The starting design was an 81-residue helical minibinder set against a RidA family protein from Marinicauda. Its first two helices and the loop between them lay across a patch of target helices and an adjoining loop.

Target sequence: MRAARFSVSSLALCGAMMLGACGQEREPEASEPASASLSEVRSGTLGAYRTLAEAGDLVFVSAVTAPADETGRIPGDVESQTGAALTVLDEVLRDRGLSYETLVFTRVMIVAETGEIDSAGFTRAWQRAFGTRLRPHAPARSVVGIAALPQPGARVAIEAVAHVPGQPREETE

Starting binder sequence: SREEAEREIAEILEELAELFRPGRSFEAFGGRSLLRDYAQDFLKFAKENGISPSRALELIGEFGEVLADFYEEVREVIRRR

Co-folded model of the target and the binder:
Amino acid sequence: MRAARFSVSSLALCGAMMLGACGQEREPEASEPASASLSEVRSGTLGAYRTLAEAGDLVFVSAVTAPADETGRIPGDVESQTGAALTVLDEVLRDRGLSYETLVFTRVMIVAETGEIDSAGFTRAWQRAFGTRLRPHAPARSVVGIAALPQPGARVAIEAVAHVPGQPREETE
Amino acid sequence: SREEAEREIAEILEELAELFRPGRSFEAFGGRSLLRDYAQDFLKFAKENGISPSRALELIGEFGEVLADFYEEVREVIRRR
């Protein structure tokens, strides 16, 4: 369910919101999200998780993928799925007031078909977002080949850690 | 100098053109957010180096269709004052 929600136009509604608790109390289910929090716990066929989890000045971002098409499959090759996943990551970051420049770490998981990954396709997409003359920032990164991702057709998933902007932590005071 | 600034802008634009060959849209790889970020950063660089917004657009325009999506996003950022 959750993977499907990242992948299809979000129809998955309703499982969670229902709601006519008797004792009153839909409030407990709404109070934690505080009505706008991207930290809301999500649940579905893959179990509970948060899109973002914060600890101090670090924000941990659950892995994102390219969106699925109407059949529930994620289309495209590694290059196109990397670009689309980066777009989703950007949207998640911006919803929290962050940006690619706040990323300090990413892990990229690429499905290895026939024992190898399409690292050239991945790199072509990646280098458009990071390390250019106008946008020189790049996060720490690991890239690994994996056997599969849960969403049909998925070839690329990106998890990340961001730092909340504030005073730069210089060590040279 | 202005001449040095325009040379540096041309180098930046050549990099962007190469990164997005063969004419793939910026939208495909970062949606409007990434394309807008590049447009804003480019205009900031141009301003810091004394290049007017209209001159900056002229320089992008010299790349023709290769940077057409970027041209339009820069133009839109300029117009949204």

The target loop from Thr132 to Arg135 drew many of the contacts. Binder Ile12, Tyr38, Phe42 and Phe45 gathered around its Leu134, while binder Glu11 paired with its Arg133, and Asp37 and Asp41 with its Arg135. Further along, binder Leu19, Phe20 and Phe29 rested against target Arg128. All structures and binding effects described here were computed, and none was measured.

## Variant 1: position 37

Changing aspartate 37 to serine, in the binder's second helix, left the score about level. The aspartate had formed salt bridges with target Arg94 and Arg135, but also sat near the like-charged Asp90. Serine offered only a hydrogen bond to Arg135, and a few neighboring contacts shifted. Lost attraction and relieved repulsion may have roughly cancelled. The starting design remained the working design.

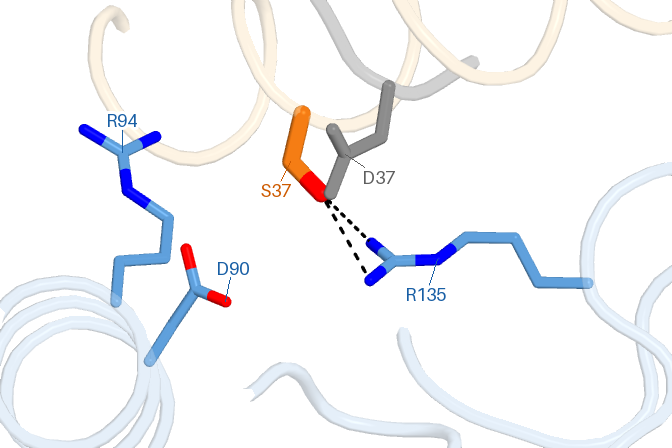
Aspartate 37 to serine near target Asp90, Arg94 and Arg135, with the old side chain gray, the new one orange and target residues blue. Only one of the repeated predictions is pictured each time, with dashes for its possible hydrogen bonds; some don't hold up in repeat predictions, and the text doesn't count them.

## Variant 2: position 15

With glutamate 15 changed to asparagine, the variant was far inferior by the score and was set aside. From the first helix, the glutamate had lain against target Thr132 and Arg133 and hydrogen-bonded to the Arg133 backbone. No reliable binding arrangement emerged for the variant. Asparagine is shorter and uncharged, so it plausibly served this arginine-bearing loop less well.

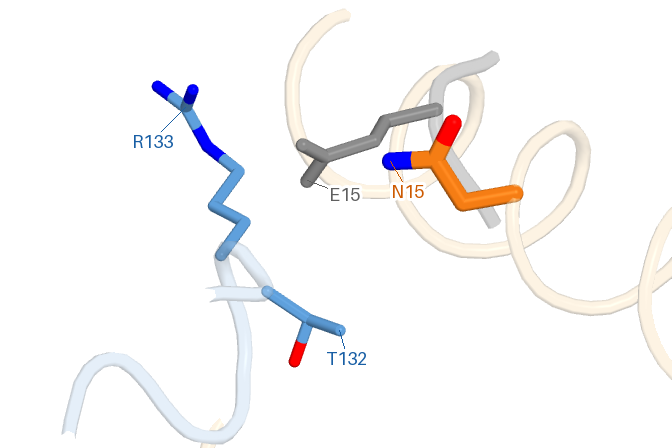
Aspargine in place of glutamate 15, beside target Thr132 and Arg133.

## Variant 3: position 37

Aspartate 37 to glutamine made no real difference to the score. Glutamine gave up both salt bridges but stayed against target Arg135 and hydrogen-bonded to it and to Asp90. An amide can both donate and accept hydrogen bonds, which suits a spot with mixed charges. As with serine, the negative charge appeared dispensable, but the working design kept its aspartate.

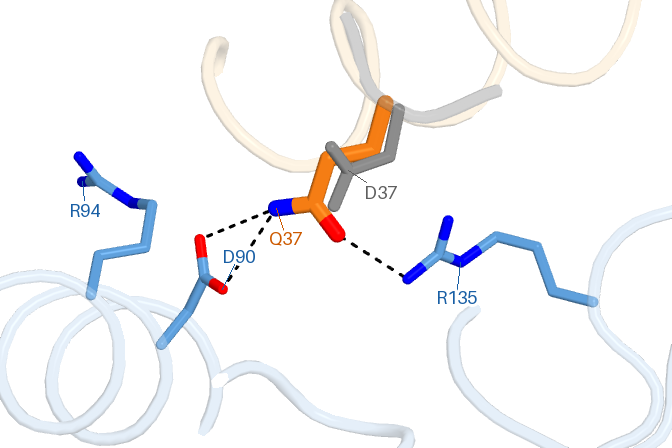
Aspartate 37 to glutamine, with target Asp90, Arg94 and Arg135.

## Variant 4: position 28

Changing alanine 28 to tyrosine, in the loop before the second helix, gave a variant superior by the score. Alanine had only grazed target Gly83 and Ala84, and tyrosine only grazed Thr87. Elsewhere, binder Arg24 came near target Arg124, an unfavorable pairing of charges. These contacts did not explain the gain. The variant became the working design.

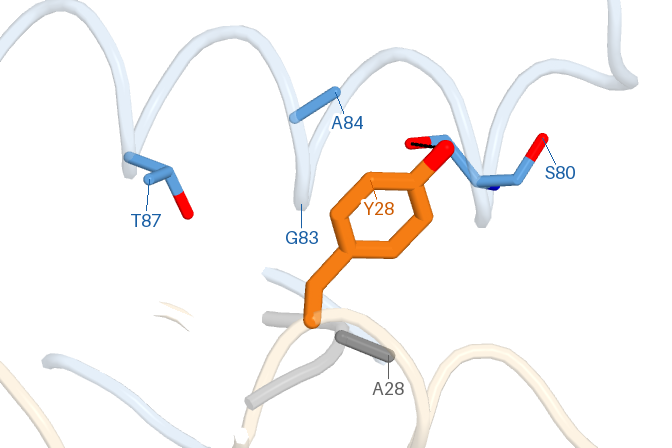
Alanine 28 to tyrosine, near target Ser80, Gly83, Ala84 and Thr87.

## Variant 5: positions 15, 38 and 45

Glutamate 15 to lysine, tyrosine 38 to glutamate and phenylalanine 45 to tyrosine together proved far inferior by the score. The complex could not be modelled with confidence, and the changes were dropped. Binder Tyr38 had hydrogen-bonded to target Thr132 and the Arg128 backbone while lying against Leu134 and Arg135, a double role that glutamate would struggle to fill. Lysine reversed a charge beside target Arg133, and the new tyrosine added a hydroxyl where phenylalanine had met Leu134. Any of the three could have contributed.

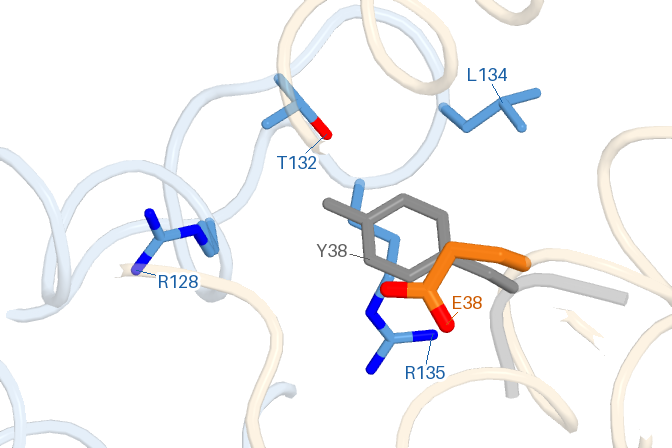
Tyrosine 38 to glutamate, with the variant laid onto the earlier design's pose beside target Arg128, Thr132, Leu134 and Arg135.

## Variant 6: position 24

The score was essentially unchanged by arginine 24 to aspartate. This binder loop arginine had paired with target Glu79 while sitting close to Arg124, and the aspartate made no lasting contact. Removing an attraction and a repulsion together may have evened out. The working design stayed as it was.

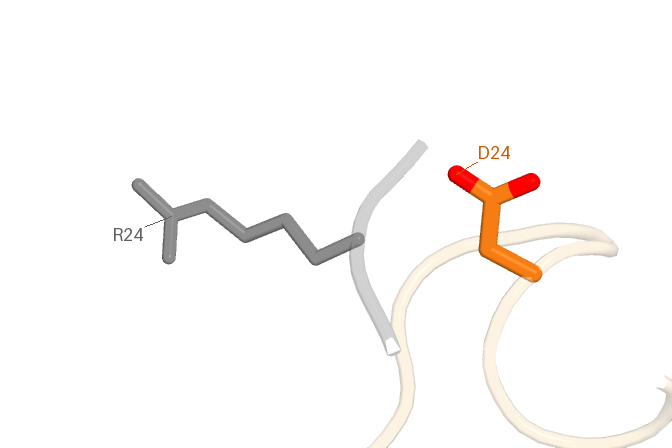
Arginine 24 to aspartate, with the old binder laid onto the new pose and no target residue close enough to draw.

## Variant 7: positions 12, 15 and 33

A variant combining isoleucine 12 to valine, glutamate 15 to leucine and serine 33 to threonine was far inferior by the score and went no further. It had no dependable placement on the target. Valine shortened a side chain that had pressed on target Arg133 and Leu134, and leucine could not reproduce the glutamate's hydrogen bond. Serine had merely brushed target Asp90. The earlier result at position 15 made that change a suspect, though it was not isolated here.

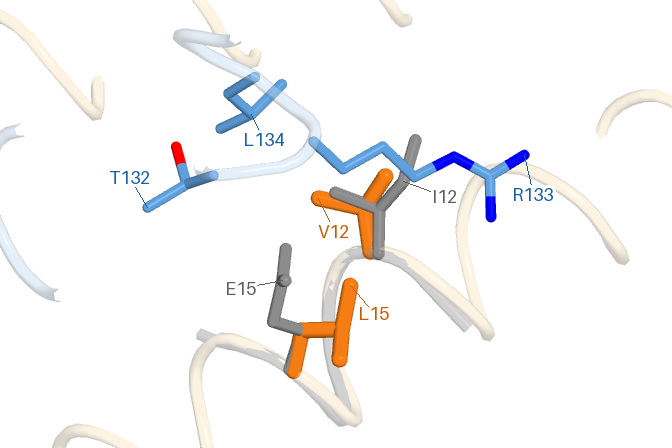
Isoleucine 12 to valine and glutamate 15 to leucine, beside target Thr132, Arg133 and Leu134.

## Variant 8: position 33

Serine 33 to proline was inferior by the score and was not kept. Serine had made only faint contact with target Asp90, and proline did likewise with Asp90 and Arg94. Binder Phe29 and Asp41 even gained contacts, with target Arg128 and Leu134 respectively. The cost may instead have lain in the binder's second helix, since proline lacks a backbone amide hydrogen and restricts the chain.

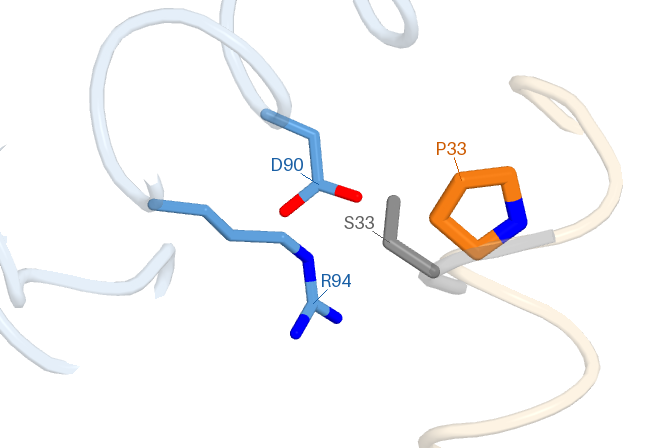
Serine 33 to proline, near target Asp90 and Arg94.

## Variant 9: position 28

Replacing tyrosine 28 with arginine produced a variant inferior by the score. Where tyrosine had skimmed target Thr87, arginine reached Asp77 and formed a salt bridge, but binder Glu15 lost its packing against target Thr132. An exposed ion pair competes with water and may have been worth too little to offset that shift. Tyrosine stayed in the working design.

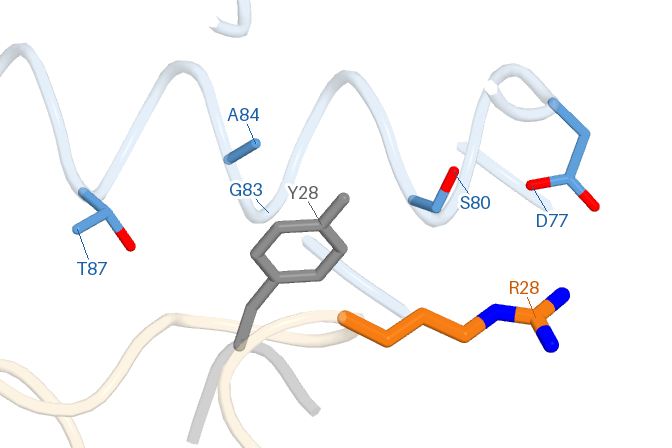
Tyrosine 28 to arginine, with target Asp77, Ser80, Gly83, Ala84 and Thr87.

## Variant 10: positions 24, 28 and 41

Arginine 24 to aspartate, tyrosine 28 to aspartate and aspartate 41 to lysine were together far superior by the score, and all three entered the working design. Binder Asp24 again made no stable contact, and Asp28 lightly touched target Ser80. At position 41, in the second helix, a salt bridge to target Arg135 gave way to packing against Leu134 and Arg135. Binder Leu34 also came to rest on Arg135, while Asp37 moved away from both Asp90 and Arg94 of the target.

Lysine's long hydrocarbon stem may have suited this surface despite its positive tip. Because the change at 24 had been neutral alone, the gain probably involved 28, 41 or the combination.

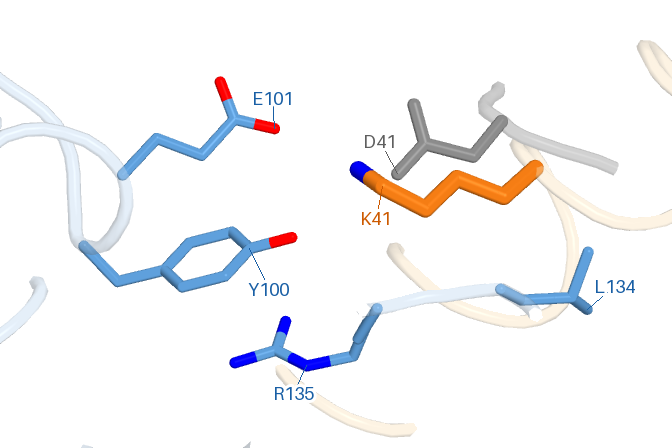
Aspartate 41 to lysine, with target Tyr100, Glu101, Leu134 and Arg135.

## Variant 11: position 54

Serine 54 to alanine scored on a par with the working design and was not adopted. The position lay in the binder's third helix, and neither side chain engaged the target. Binder Leu34 picked up a contact with target Ala129, to no evident benefit.

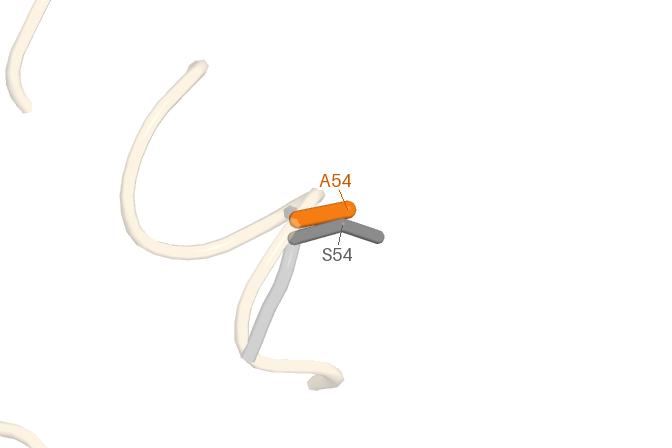
Serine 54 to alanine, with no target residue close enough to draw.

## Variant 12: positions 12, 21 and 30

Changing isoleucine 12 to tryptophan, arginine 21 to histidine and glycine 30 to tyrosine left the variant far inferior by the score. No convincing complex was predicted, and the working design stood. Isoleucine had fitted against target Arg133 and Leu134, arginine had paired with Glu79 near Arg124, and the glycine backbone had hydrogen-bonded to Thr87. Two large rings may have crowded close-fitting sites, and histidine probably weakened the ion pair, but these effects could not be separated.

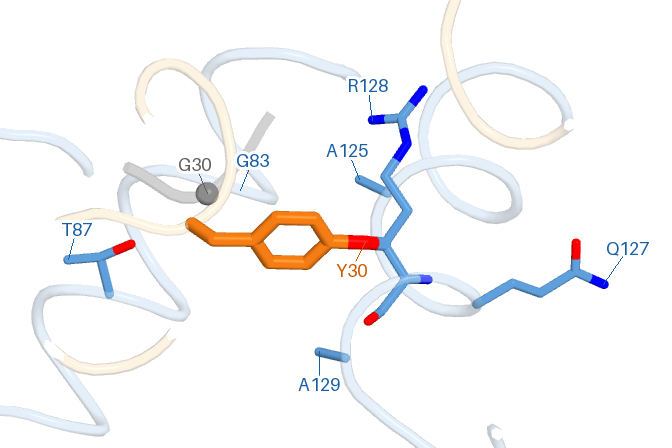
Glycine 30 to tyrosine, among target Gly83, Thr87, Ala125, Gln127, Arg128 and Ala129.

## Variant 13: positions 12, 38 and 42

Isoleucine 12 to alanine, tyrosine 38 to phenylalanine and phenylalanine 42 to lysine also came out far inferior by the score and were discarded. The variant's position on the target was unresolved. All three original residues had contacted target Leu134. Alanine removed bulk there, lysine brought in a charge, and phenylalanine lacked the hydroxyl for hydrogen bonding to target Thr132 and the Arg128 backbone. The result suggested that this cluster mattered, without showing which member mattered most.

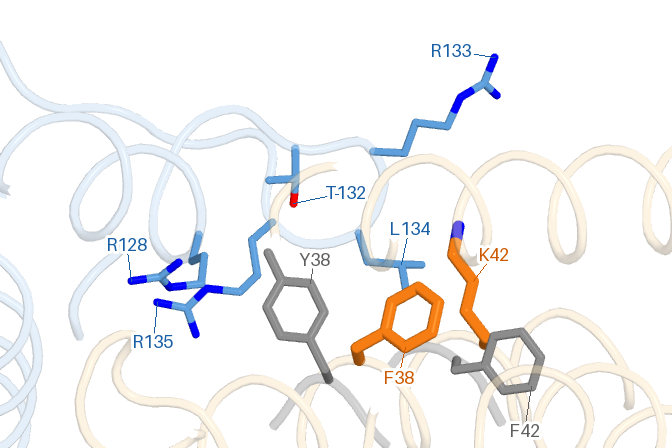
Tyrosine 38 to phenylalanine and phenylalanine 42 to lysine, laid onto the earlier design's pose with target Arg128 and Thr132 through Arg135.

## Variant 14: position 29

After phenylalanine 29 was changed to proline, the score held roughly steady. The ring had lain against target Glu79 and Arg128, whereas proline just reached Thr87, and binder Leu34 gained contact with target Ala129. The ring thus seemed expendable in this arrangement. Proline is usually easier to accommodate at the start of a helix, as here, than further in, as at 33. The working design retained phenylalanine.

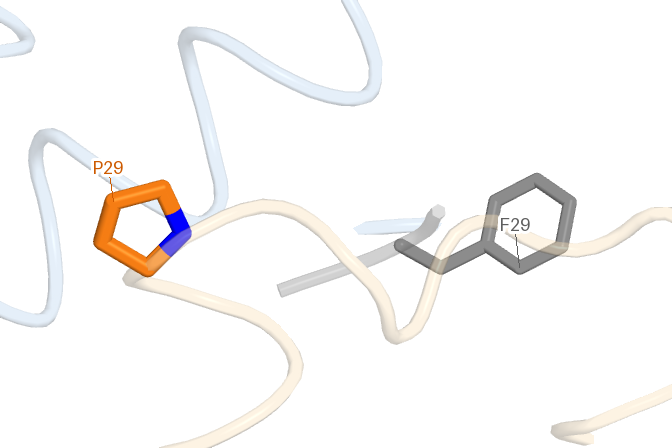
Phenylalanine 29 to proline, with the old binder laid onto the new pose and no target residue close enough to draw.

## Variant 15: positions 31, 42 and 49

Glycine 31 to isoleucine, phenylalanine 42 to leucine and asparagine 49 to arginine, all in the second helix, made a variant superior by the score. It became the working design. Glycine had hardly reached target Thr87, but isoleucine settled against Arg128, whose side chain offers a nonpolar stretch. Leucine preserved the contact with target Leu134, and neither residue at 49 held any target contact.

Nearby, binder Asp28 gained a hydrogen bond to target Ser80, and binder Phe29 and Ser33 both met Thr87. A closer fit at the start of this helix was a plausible explanation, although no single change could be credited.

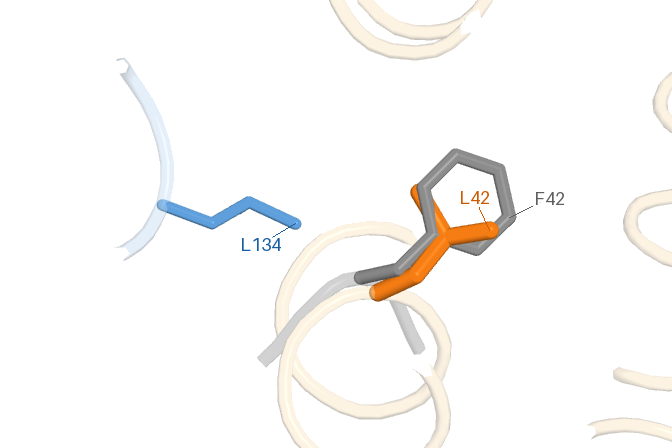
Phenylalanine 42 to leucine, beside target Leu134.

## Variant 16: positions 30, 33 and 54

The combination of glycine 30 to alanine, serine 33 to leucine and serine 54 to alanine was far inferior by the score and was not carried forward. It yielded no trustworthy complex. Glycine had lain just off target Gly83, Ala84 and Thr87, and Ser33 had rested on Thr87, so larger side chains may have pushed the two helices apart. The change at 54, away from the interface and earlier neutral alone, was the least likely cause.

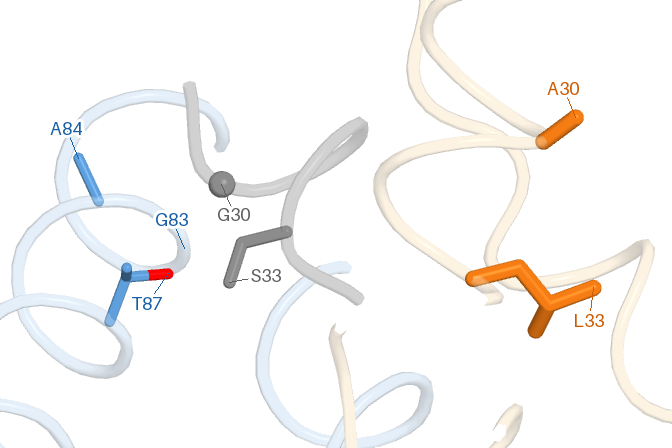
Glycine 30 to alanine and serine 33 to leucine, laid onto the earlier design's pose near target Gly83, Ala84 and Thr87.

## Variant 17: positions 15, 29 and 41

With glutamate 15 to aspartate, phenylalanine 29 to tyrosine and lysine 41 to arginine, the variant was inferior by the score, so the working design was retained. Aspartate formed a salt bridge with target Arg133 but lost the hydrogen bond to its backbone and the packing on Thr132. Tyrosine kept the ring's contacts with target Pro67, Ala84 and Thr87 and added a hydrogen bond to Glu91.

Arginine still lay against target Leu134 and Arg135, now also meeting Tyr100 and hydrogen-bonding to the Leu134 backbone, but its charge came close to that of Arg135. Binder Asp24 also lost a salt bridge to target Arg128 that it had made in the working design. The repulsion and lost contacts may have outweighed the additions.

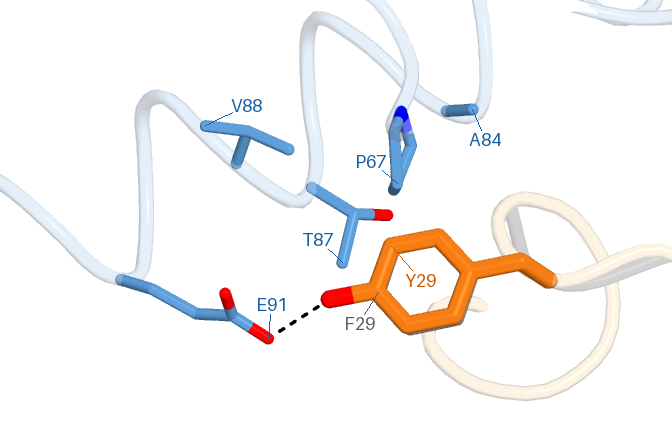
Phenylalanine 29 to tyrosine, with target Pro67, Ala84, Thr87, Val88 and Glu91.

## Variant 18: positions 30, 33 and 47

Glycine 30 to alanine and serine 33 to leucine, this time with lysine 47 to arginine, were far inferior by the score and were not kept. Again the binder could not be placed reliably. Lys47 had made no persistent target contact. Two similar results with different third changes pointed to the shared pair, probably through crowding near target Thr87, though not to either member alone.

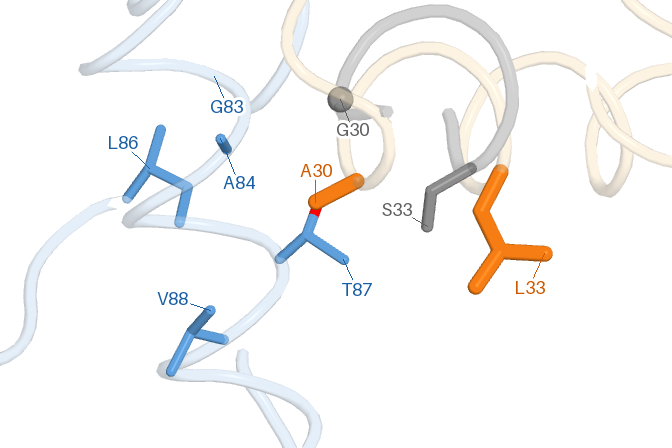
Glycine 30 to alanine and serine 33 to leucine, laid onto the earlier design's pose near target Gly83, Ala84, Leu86, Thr87 and Val88.

## The resulting design

Variant 15 was the best overall, far superior to the start by the score and with a confidently predicted interface. It differed from the start in binder Asp24, Asp28, Ile31, Lys41, Leu42 and Arg49.

Final binder sequence: SREEAEREIAEILEELAELFRPGDSFEDFGIRSLLRDYAQKLLKFAKERGISPSRALELIGEFGEVLADFYEEVREVIRRR

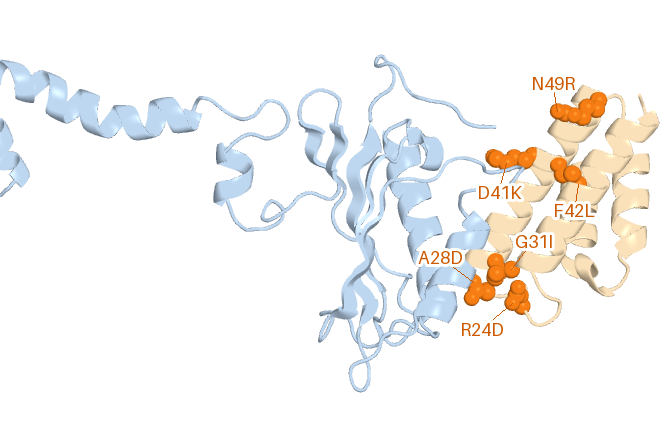
The whole final complex, with the target pale blue, the binder pale orange and side chains that differ from the start as orange spheres.

## What the target wants

The predictions favored nonpolar cover for target Leu134, supplied by binder Ile12, Tyr38, Leu42, Phe45 and the stem of Lys41. They also favored Glu15 against the same loop, since every variant replacing it lost ground, including one that changed nothing else. Tyr38 combined packing with two hydrogen bonds and looked worth preserving, although it was only changed alongside other residues.

Target Arg128 formed a second center, met by hydrophobic binder Leu19, Phe20, Ile31 and Leu34 and by acidic Asp24. Near target Ser80 and Thr87, the best model used a hydrogen-bonding Asp28, the ring of Phe29 and small residues at 30 and 33. Position 37 tolerated neutral polar side chains in the starting design, and 29 tolerated proline in a later one.

The predictions argued against enlarging 30 and 33 together, placing proline at 33, or stripping the hydrophobic cluster around target Leu134. An added salt bridge was no guarantee of better predicted binding, as the variants with arginine at 28 and aspartate at 15 showed.